The target was a nuclear transport factor 2 family protein from Hymenobacter, or possibly one domain of it. The site lay across a helix and neighbouring strands, and the binder was a nanobody, numbered sequentially along its chain. All structures were computed, and the effects on binding were likewise predicted rather than measured.

Target sequence: MSTSYAFDTRQLVKQYLHALMARDVPALLACFADTVDWDIPGAQELAPWLGPRRTRNEIEEFYAQLFQQTEPVTAQLDYLLVDGPVAVVTGSFSTIMTRTGRLFSSRLCMQIVFEADKITHYRLLEDTLALARALEARPATSDRLEM

Starting nanobody, the first lead: EVQLQASGGGLVQAGGSLRLSCAASGRTFSTYLMAWFRQAPGKEREFVTAISGNGRTTSYTDSVKGRFTISRDNAKNTVYLEMNSLKPEDTAVYYCATRKQYWSDDGLLNLELGYWGQGTQVTVSS

The two are predicted to dock like this:
């Protein structure tokens, strides 16, 4: 058990997850430091909210786009692993991609590092191929409109 | 603490139409995504369609797009599934469901489709 970090990492992650589920942008932004080592990898041409970000304004724009582009259906977090200021969350989720009406399902791995009580490092890993397929504008096989 | 009642199933010939209803009682209806699932004999329950709480976002599985339409009337706490151009493959028990959010004892989020109706049988004859 480490005693060098004075904050409760599990409680801080829980606060972040509560803000995320509530889609509470002010509460979400309050979880982050002024600048953050942020990256969510993926095909930015299809999903422009992905990729590296740094400032609170860029993070705000990410959540604005995420909340416009997704409607959550399920999420089941199976592990929260904590070592001092470092947390790793694993689980699965499904969400409707509002642009296409398609269901995107994926495993996730979220890595968060705190300095004091603020997030300074953020990674979310997900199934990038599944996301790209869910964002495909029109299948090749039939004429349908999902708008 | 949420009760869902699906109705409107029946026997219909291929090419026909049915309208399913899912009436909700209990707590706040208008804030919850509602979904329809179906389960054919010998198969796993599969997603059919969903609608967001405000009704602005919908999703359909590929096999029903263009034939099925989900809608909601929040004043009546009811979600509807209009099924047109029905095919024998649409034969199933249809269930409505809504989200339930809770936090486990160890602090892990669960957002699941945790409230389910008892289902209504749809049978499409050839």
């Amino acid at each position: 058990m480490s005693t060098s970090y004075a904050f409760d990492t599990r409680q801080l992650v829980k606060q972040y997850l509560h803000a995320l589920m509530a889609r509470d942008v002010p509460a979400l932004l309050a979880c982050f430091a002024d600048t953050v080592d942020w990256d969510i990898p993926g095909a930015q041409e299809l999903a422009p909210w992905l990729g590296p970000r740094r400032t609170r304004n860029e993070i705000e724009e990410f959540y604005a786009q995420l909340f416009q582009q997704t409607e959550p259906v399920t999420a089941q977090l199976d592990y929260l692993l904590v070592d001092g200021p470092v947390a790793v969350v694993t689980g699965s989720f499904s969400t409707i991609m509002t642009r296409t009406g398609r269901l995107f399902s994926s495993r996730l791995c979220m890595q968060i590092v705190f300095e004091a009580d603020k997030i300074t490092h953020y990674r979310l890993l997900e199934d990038t191929l599944a996301l790209a397929r869910a964002l495909e504008a029109r299948p090749a096989t039939s004429d349908r409109l999902e708008m | 603490e949420v009760q869902l009642q699906a109705s409107g199933g029946g026997l219909v010939q291929a090419g026909g139409s049915l309208r399913l209803s899912c009436a909700a009682s209990g707590r706040t209806f208008s804030t919850y995504l509602m979904a329809w699932f179906r389960q054919a004999p010998g198969k796993e329950r599969e997603f059919v369609t969903a609608i967001s709480g405000n009704g602005r976002t919908t999703s359909y599985t590929d096999s029903v797009k263009g034939r099925f339409t989900i809608s909601r009337d929040n004043a009546k706490n009811t979600v509807y599934l209009e099924m047109n151009s029905l095919k024998p493959e649409d034969t199933a028990v249809y269930y409505c469901a809504t989200r339930k959010q809770y936090w486990s004892d160890d602090g892990l989020l669960n957002l699941e489709l945790g409230y389910w109706g008892q289902g209504t049988q749809v049978t499409v004859s050839s």

## Mutant 1: S59R and L109F

S59R with L109F came out behind the starting design in the prediction. In CDR2, arginine kept contact with target I96 and reached L103, but lost serine's hydrogen bond to the target G101 backbone. In CDR3, F109 retained leucine's contacts with target M21 and L77 and added A75. The missing bond may have outweighed the extra packing.

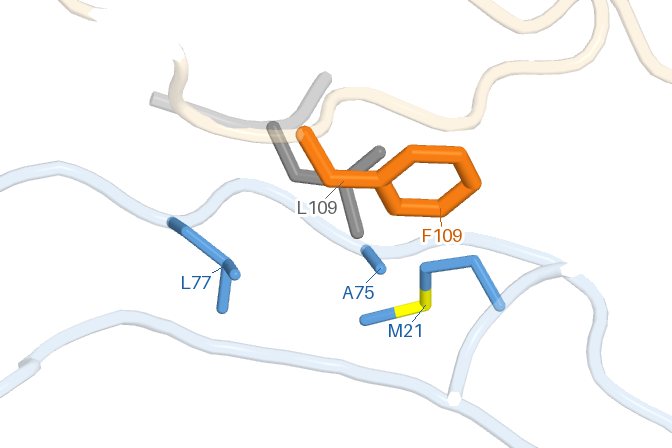
L109F beside target M21, A75 and L77, with the old side chain gray, the new one orange and target residues blue. The close-ups each come from a single predicted structure, whose polar contacts are dashed; the text follows the consensus of the predictions, so the two can differ.

## Mutant 2: R99K and L108F

These CDR3 swaps, R99K and L108F, were predicted to weaken binding. Lysine lost arginine's salt bridge to target E71, while F108 traded target D78 for L17. Neighbouring L109 lost its packing and backbone hydrogen bond with target L77, suggesting that the loop had been displaced.

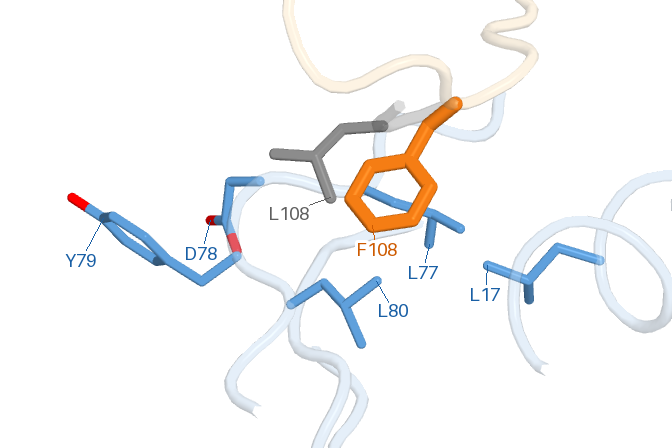
L108F with target L17 and L77 to L80.

## Mutant 3: T58R and S104T

T58R with S104T scored level with the current lead and was not kept. CDR2 position 58 only grazed the target with either side chain, and CDR3 position 104 made no lasting contact, which probably explained the tolerance.

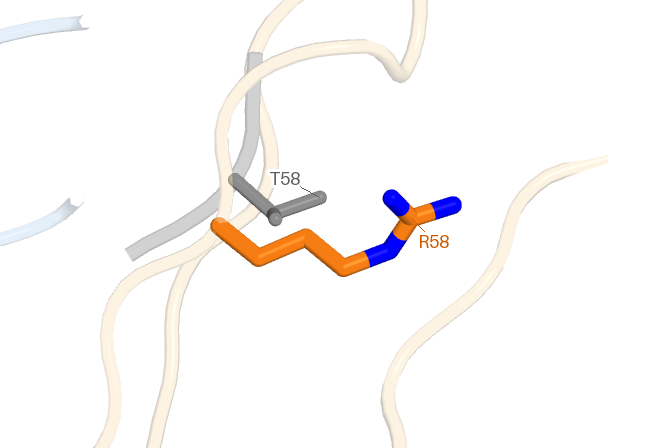
T58R, with no target residue near enough to draw.

## Mutant 4: L108H and L109D

The pair L108H and L109D scored far below the current lead, and no reliable pose emerged. The two leucines had covered target M21 and the strand from L77 to L80. Polar replacements, especially a charged aspartate, would be costly to bury on this largely hydrophobic surface.

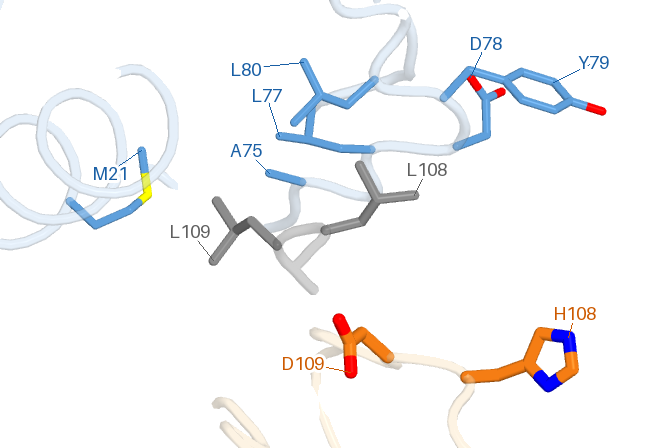
L108H and L109D laid onto the earlier pose, near target M21, A75 and L77 to L80.

## Mutant 5: S52K, Q101I and W103Q

Together, S52K, Q101I and W103Q were predicted to destabilize the complex greatly. K52 in CDR2 gained a salt bridge to target E71, but I101 and Q103 in CDR3 held no stable contacts. Tryptophan had lain against target L17 and H18 and hydrogen bonded to H18, so losing this hold on the helix plausibly contributed.

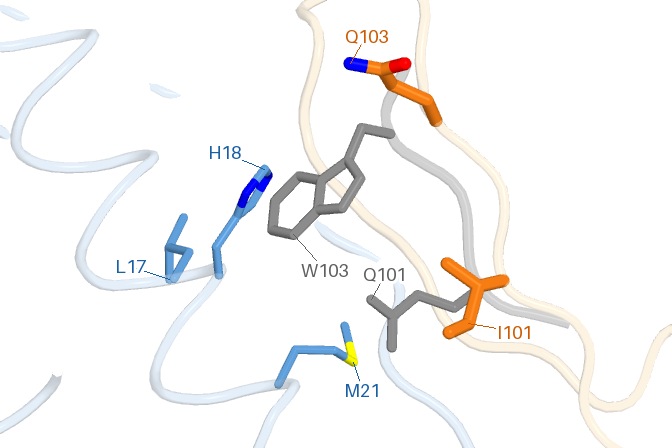
W103Q and Q101I near target L17, H18 and M21.

## Mutant 6: S52L and D106Q

The mutant bearing S52L and D106Q was predicted to bind more weakly. L52 met target E71 as serine had, and Q106 in CDR3 made only glancing contacts. However, binder W103 left target L17, and the hydrogen bond to the target L77 backbone passed from L109 to N110, hinting at a less favorable loop position.

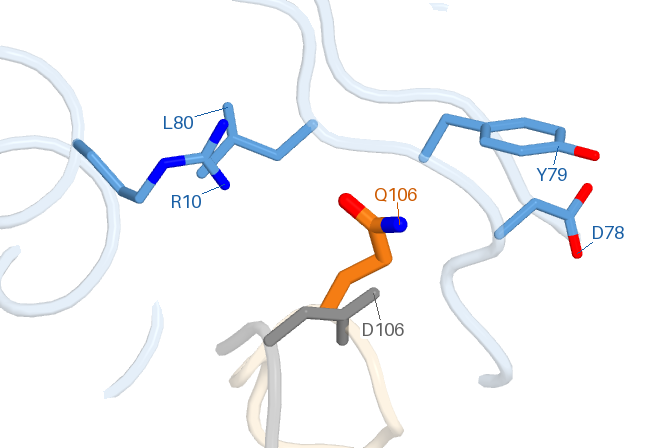
D106Q near target R10, D78, Y79 and L80.

## Mutant 7: L33Q and A50F

L33Q with A50F fell far behind in the prediction. L33 in CDR1 had rested against target E71, whereas glutamine found no consistent partner. F50 in CDR2 took up contact with E71 instead. Either lost hydrophobic support or crowding by the new ring could have been responsible.

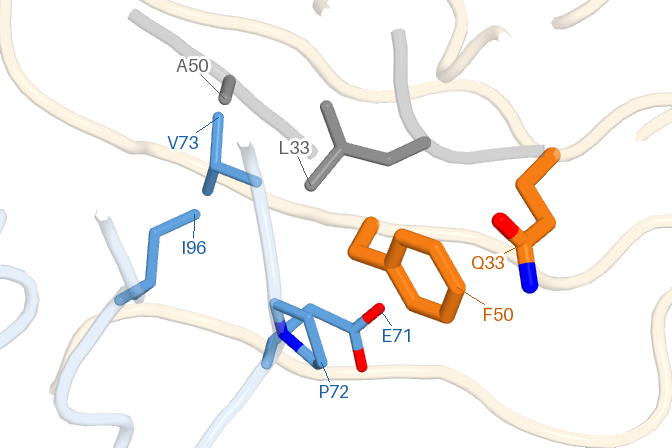
L33Q and A50F near target E71, P72, V73 and I96.

## Mutant 8: T57S and E112Y

With T57S and E112Y, the nanobody scored below the current lead. Serine lacks threonine's methyl group, and the packing of this CDR2 position against target I96 and T98 faded. CDR3 position 112 remained peripheral, so the lost packing seemed the likelier cause.

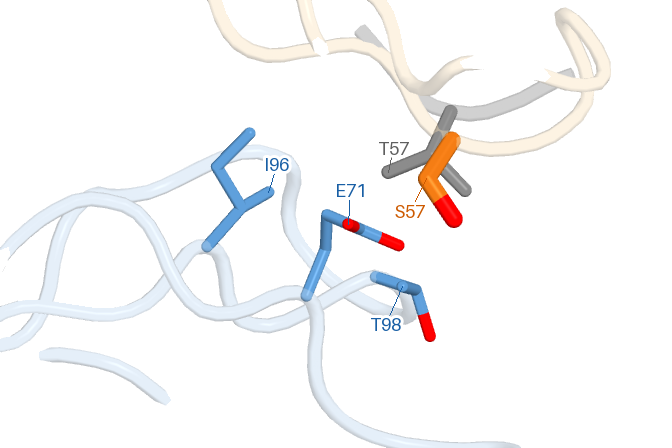
T57S near target E71, I96 and T98.

## Mutant 9: S59T and L111P

S59T plus L111P was predicted to bind much more weakly, and its pose was uncertain. L111 in CDR3 had covered target V73 to A75 and paired with the A75 backbone. Proline lacks an amide hydrogen and fits poorly into strand pairing, although threonine might also have disturbed the bond from position 59 to target G101.

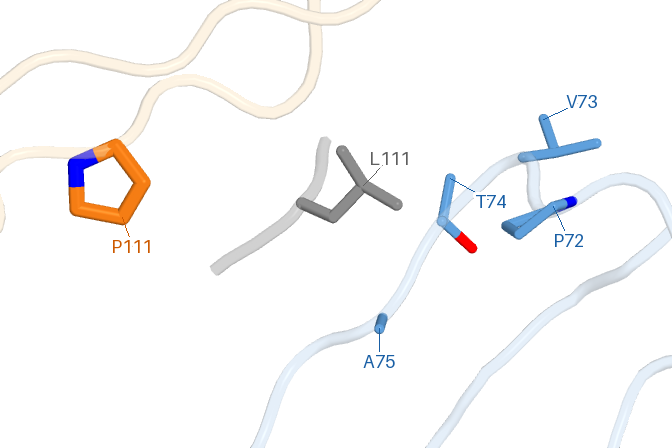
L111P laid onto the earlier pose, beside target P72 to A75.

## Mutant 10: D105E and E112S

The CDR3 swaps D105E and E112S came out ahead in the prediction, and both entered the current lead. E105 just reached target K14, while S112 only brushed T74. Contact with target E71 passed from binder L33 to T57. These small shifts did not clearly explain the gain.

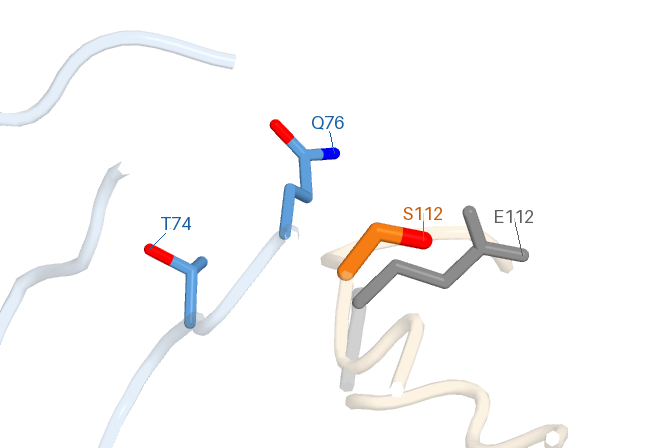
E112S near target T74 and Q76.

## Mutant 11: L33Q and L113F

L33Q combined with L113F scored far below the new lead and yielded no dependable pose. L33 had by then settled against target V73, which L113 in CDR3 only skimmed. A second large loss involving L33Q suggested that position 33 needed a hydrophobic side chain, though neither mutant isolated it.

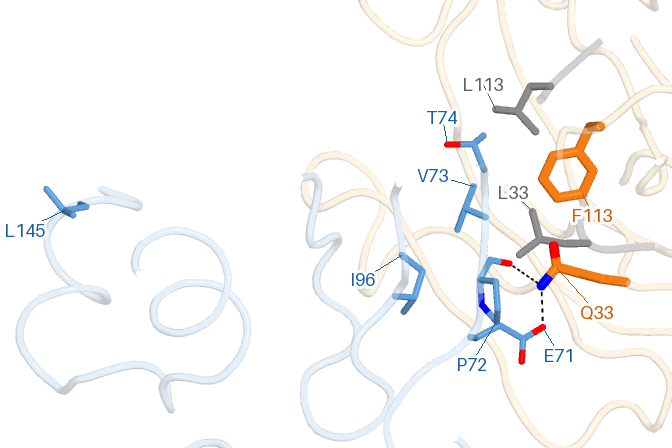
L33Q and L113F near target E71 to T74, I96 and L145.

## Mutant 12: T57K and W103D

The prediction placed T57K with W103D far behind. K57 formed a salt bridge with target E71 and hydrogen bonds to the F67 and T70 backbones, but abandoned I96 and T98 and approached the similarly charged R23. D103 bonded to target H18 without tryptophan's packing on L17, H18 and M21, and binder L109 lost L77. Polar bonds apparently could not replace this packing.

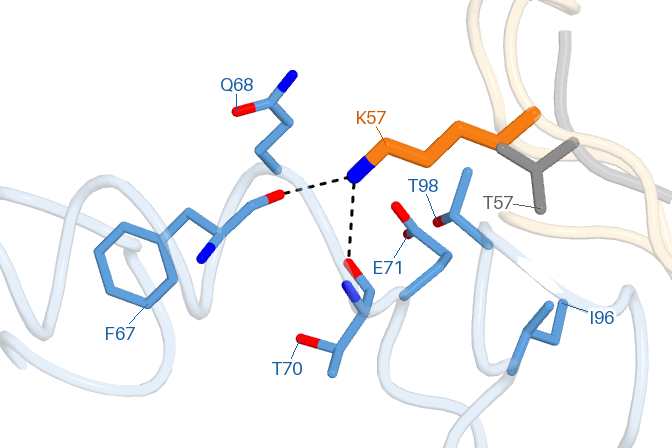
T57K among target F67, T70, E71, I96 and T98.

## Mutant 13: R99Q and G107Y

R99Q and G107Y were together predicted to stabilize the complex, and this mutant became the current lead. R99 had already lost its salt bridge to target E71, and neutral glutamine hydrogen bonded to the backbones of both P72 and V73, rather than P72 alone. Y107, also in CDR3, packed against target R10 and K14 and bonded to Q11, where glycine had made little contact. Either swap could have helped.

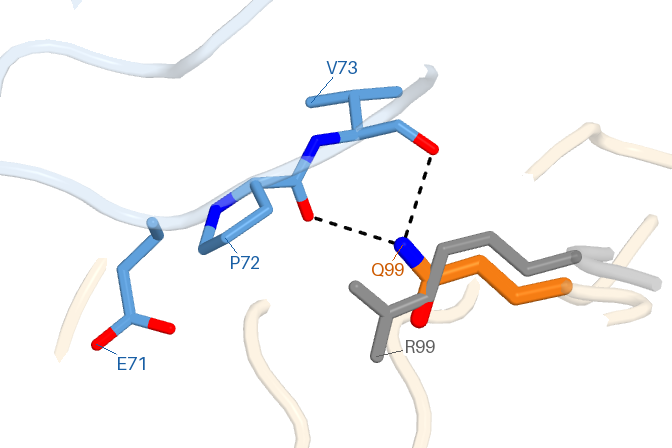
R99Q beside target E71, P72 and V73.

## Mutant 14: T57K, S59Q and W103T

The swaps T57K, S59Q and W103T scored far below the current lead, leaving no trustworthy pose. They replaced both the CDR2 residues lying on target I96 and the tryptophan on the helix, so two separate supports were probably weakened at once.

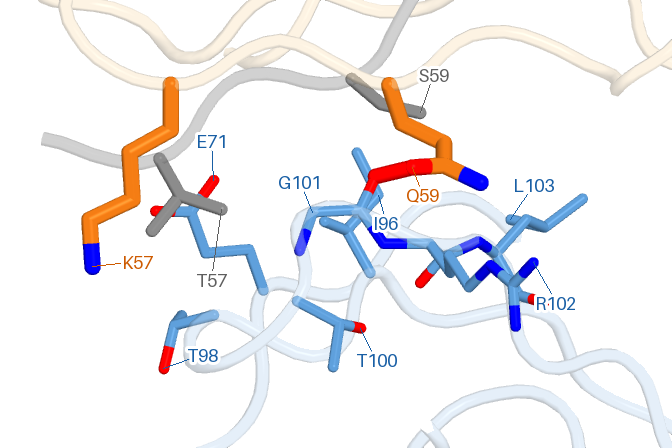
S59Q and T57K near target E71, I96, T98 and G101 to L103.

## Mutant 15: L108H and L109A

Weaker binding was predicted for L108H with L109A. H108 kept target L77 but exchanged D78 and Y79 for K14. A109 retained only M21, losing its packing and backbone bond with L77, and binder W103 slipped off target L17 and M21. The loss was milder than in mutant 4, consistent with alanine being easier to bury than aspartate, although the leads differed.

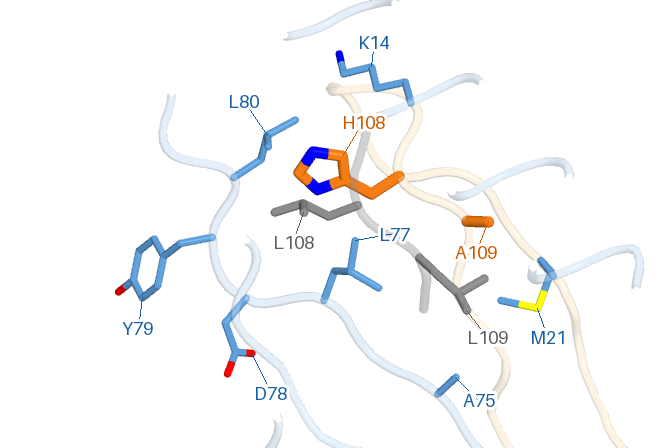
L108H and L109A near target K14, M21 and L77 to L80.

## Mutant 16: Q101L, W103L and L113F

Q101L, W103L and L113F left predicted binding essentially unchanged, and the current lead stood. L103 lost tryptophan's contacts with the helix, but L101 packed against target M21, and F113 extended from target V73 to T74 and L145. These gains may have offset the loss, suggesting that tryptophan was not indispensable.

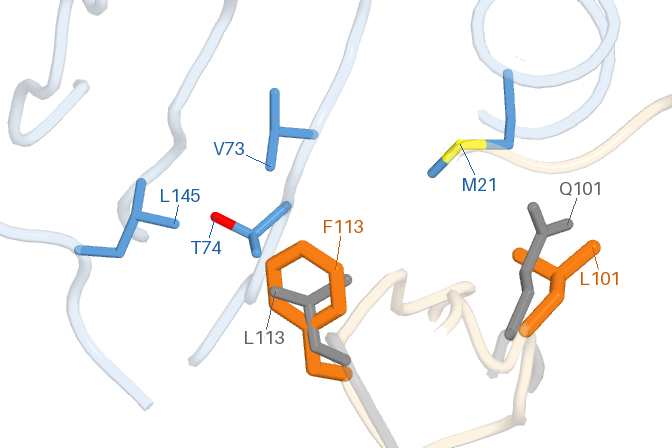
L113F and Q101L near target M21, V73, T74 and L145.

## Mutant 17: Q101E, Y107G and L113F

The combination of Q101E, Y107G and L113F was predicted to bind more tightly and became the current lead. F113 covered target T74 as well as V73, binder L111 gained M21, and E101 only grazed M21. Restoring glycine removed tyrosine's contacts with target R10, Q11 and K14, so these were not required here. Broader hydrophobic packing may have supplied the gain.

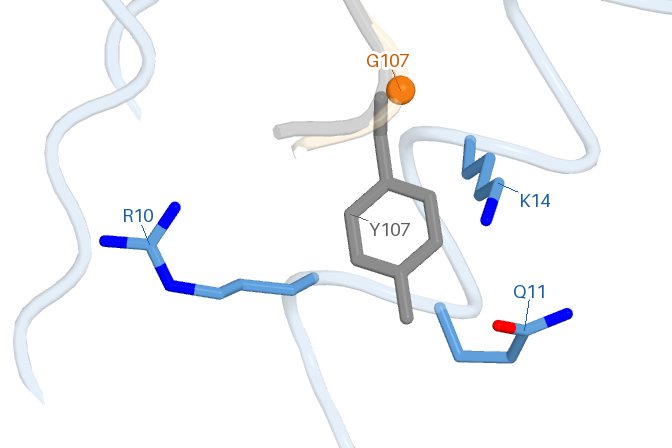
Y107G near target R10, Q11 and K14.

## What the predictions favored

Mutant 17 was the best design overall. It carried R99Q, Q101E, D105E, E112S and L113F, came out far ahead of the start in the prediction, and had a confidently modelled interface.

Final sequence: EVQLQASGGGLVQAGGSLRLSCAASGRTFSTYLMAWFRQAPGKEREFVTAISGNGRTTSYTDSVKGRFTISRDNAKNTVYLEMNSLKPEDTAVYYCATQKEYWSEDGLLNLSFGYWGQGTQVTVSS

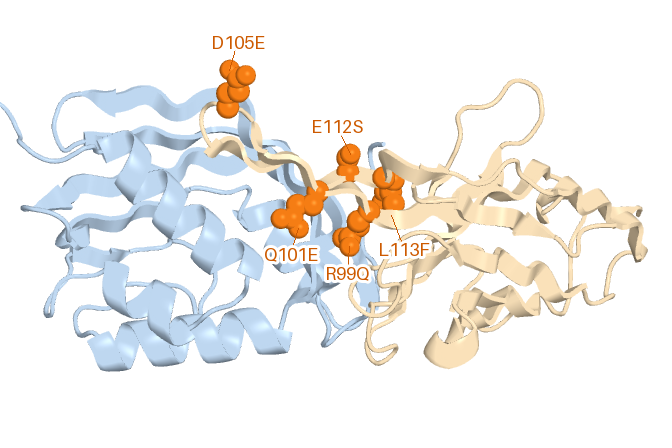
The whole final complex, with the target pale blue, the binder pale orange and side chains that differ from the start as orange spheres.

The predictions favored a hydrophobic CDR3 lying along the target strand from V73 to L80. Binder L108, L109 and L111 carried this contact, with the latter two pairing to the backbones of target L77 and A75. Neutral Q99 bonded to the target backbone at P72 and V73, and F113 covered V73 and T74. The helix at L17, H18 and M21 suited a large hydrophobic partner, here W103. Outside CDR3, the modelled interface favored L33 against target V73, T57 against I96 and T98, and a small hydrogen-bonding serine at position 59 beside G101.

Because swaps were always combined, their individual effects remained inferences. The pattern nevertheless argued against polar replacements at binder positions 33, 103, 108 and 109, proline at 111, larger side chains at 59, and giving up hydrophobic packing for a salt bridge to target E71.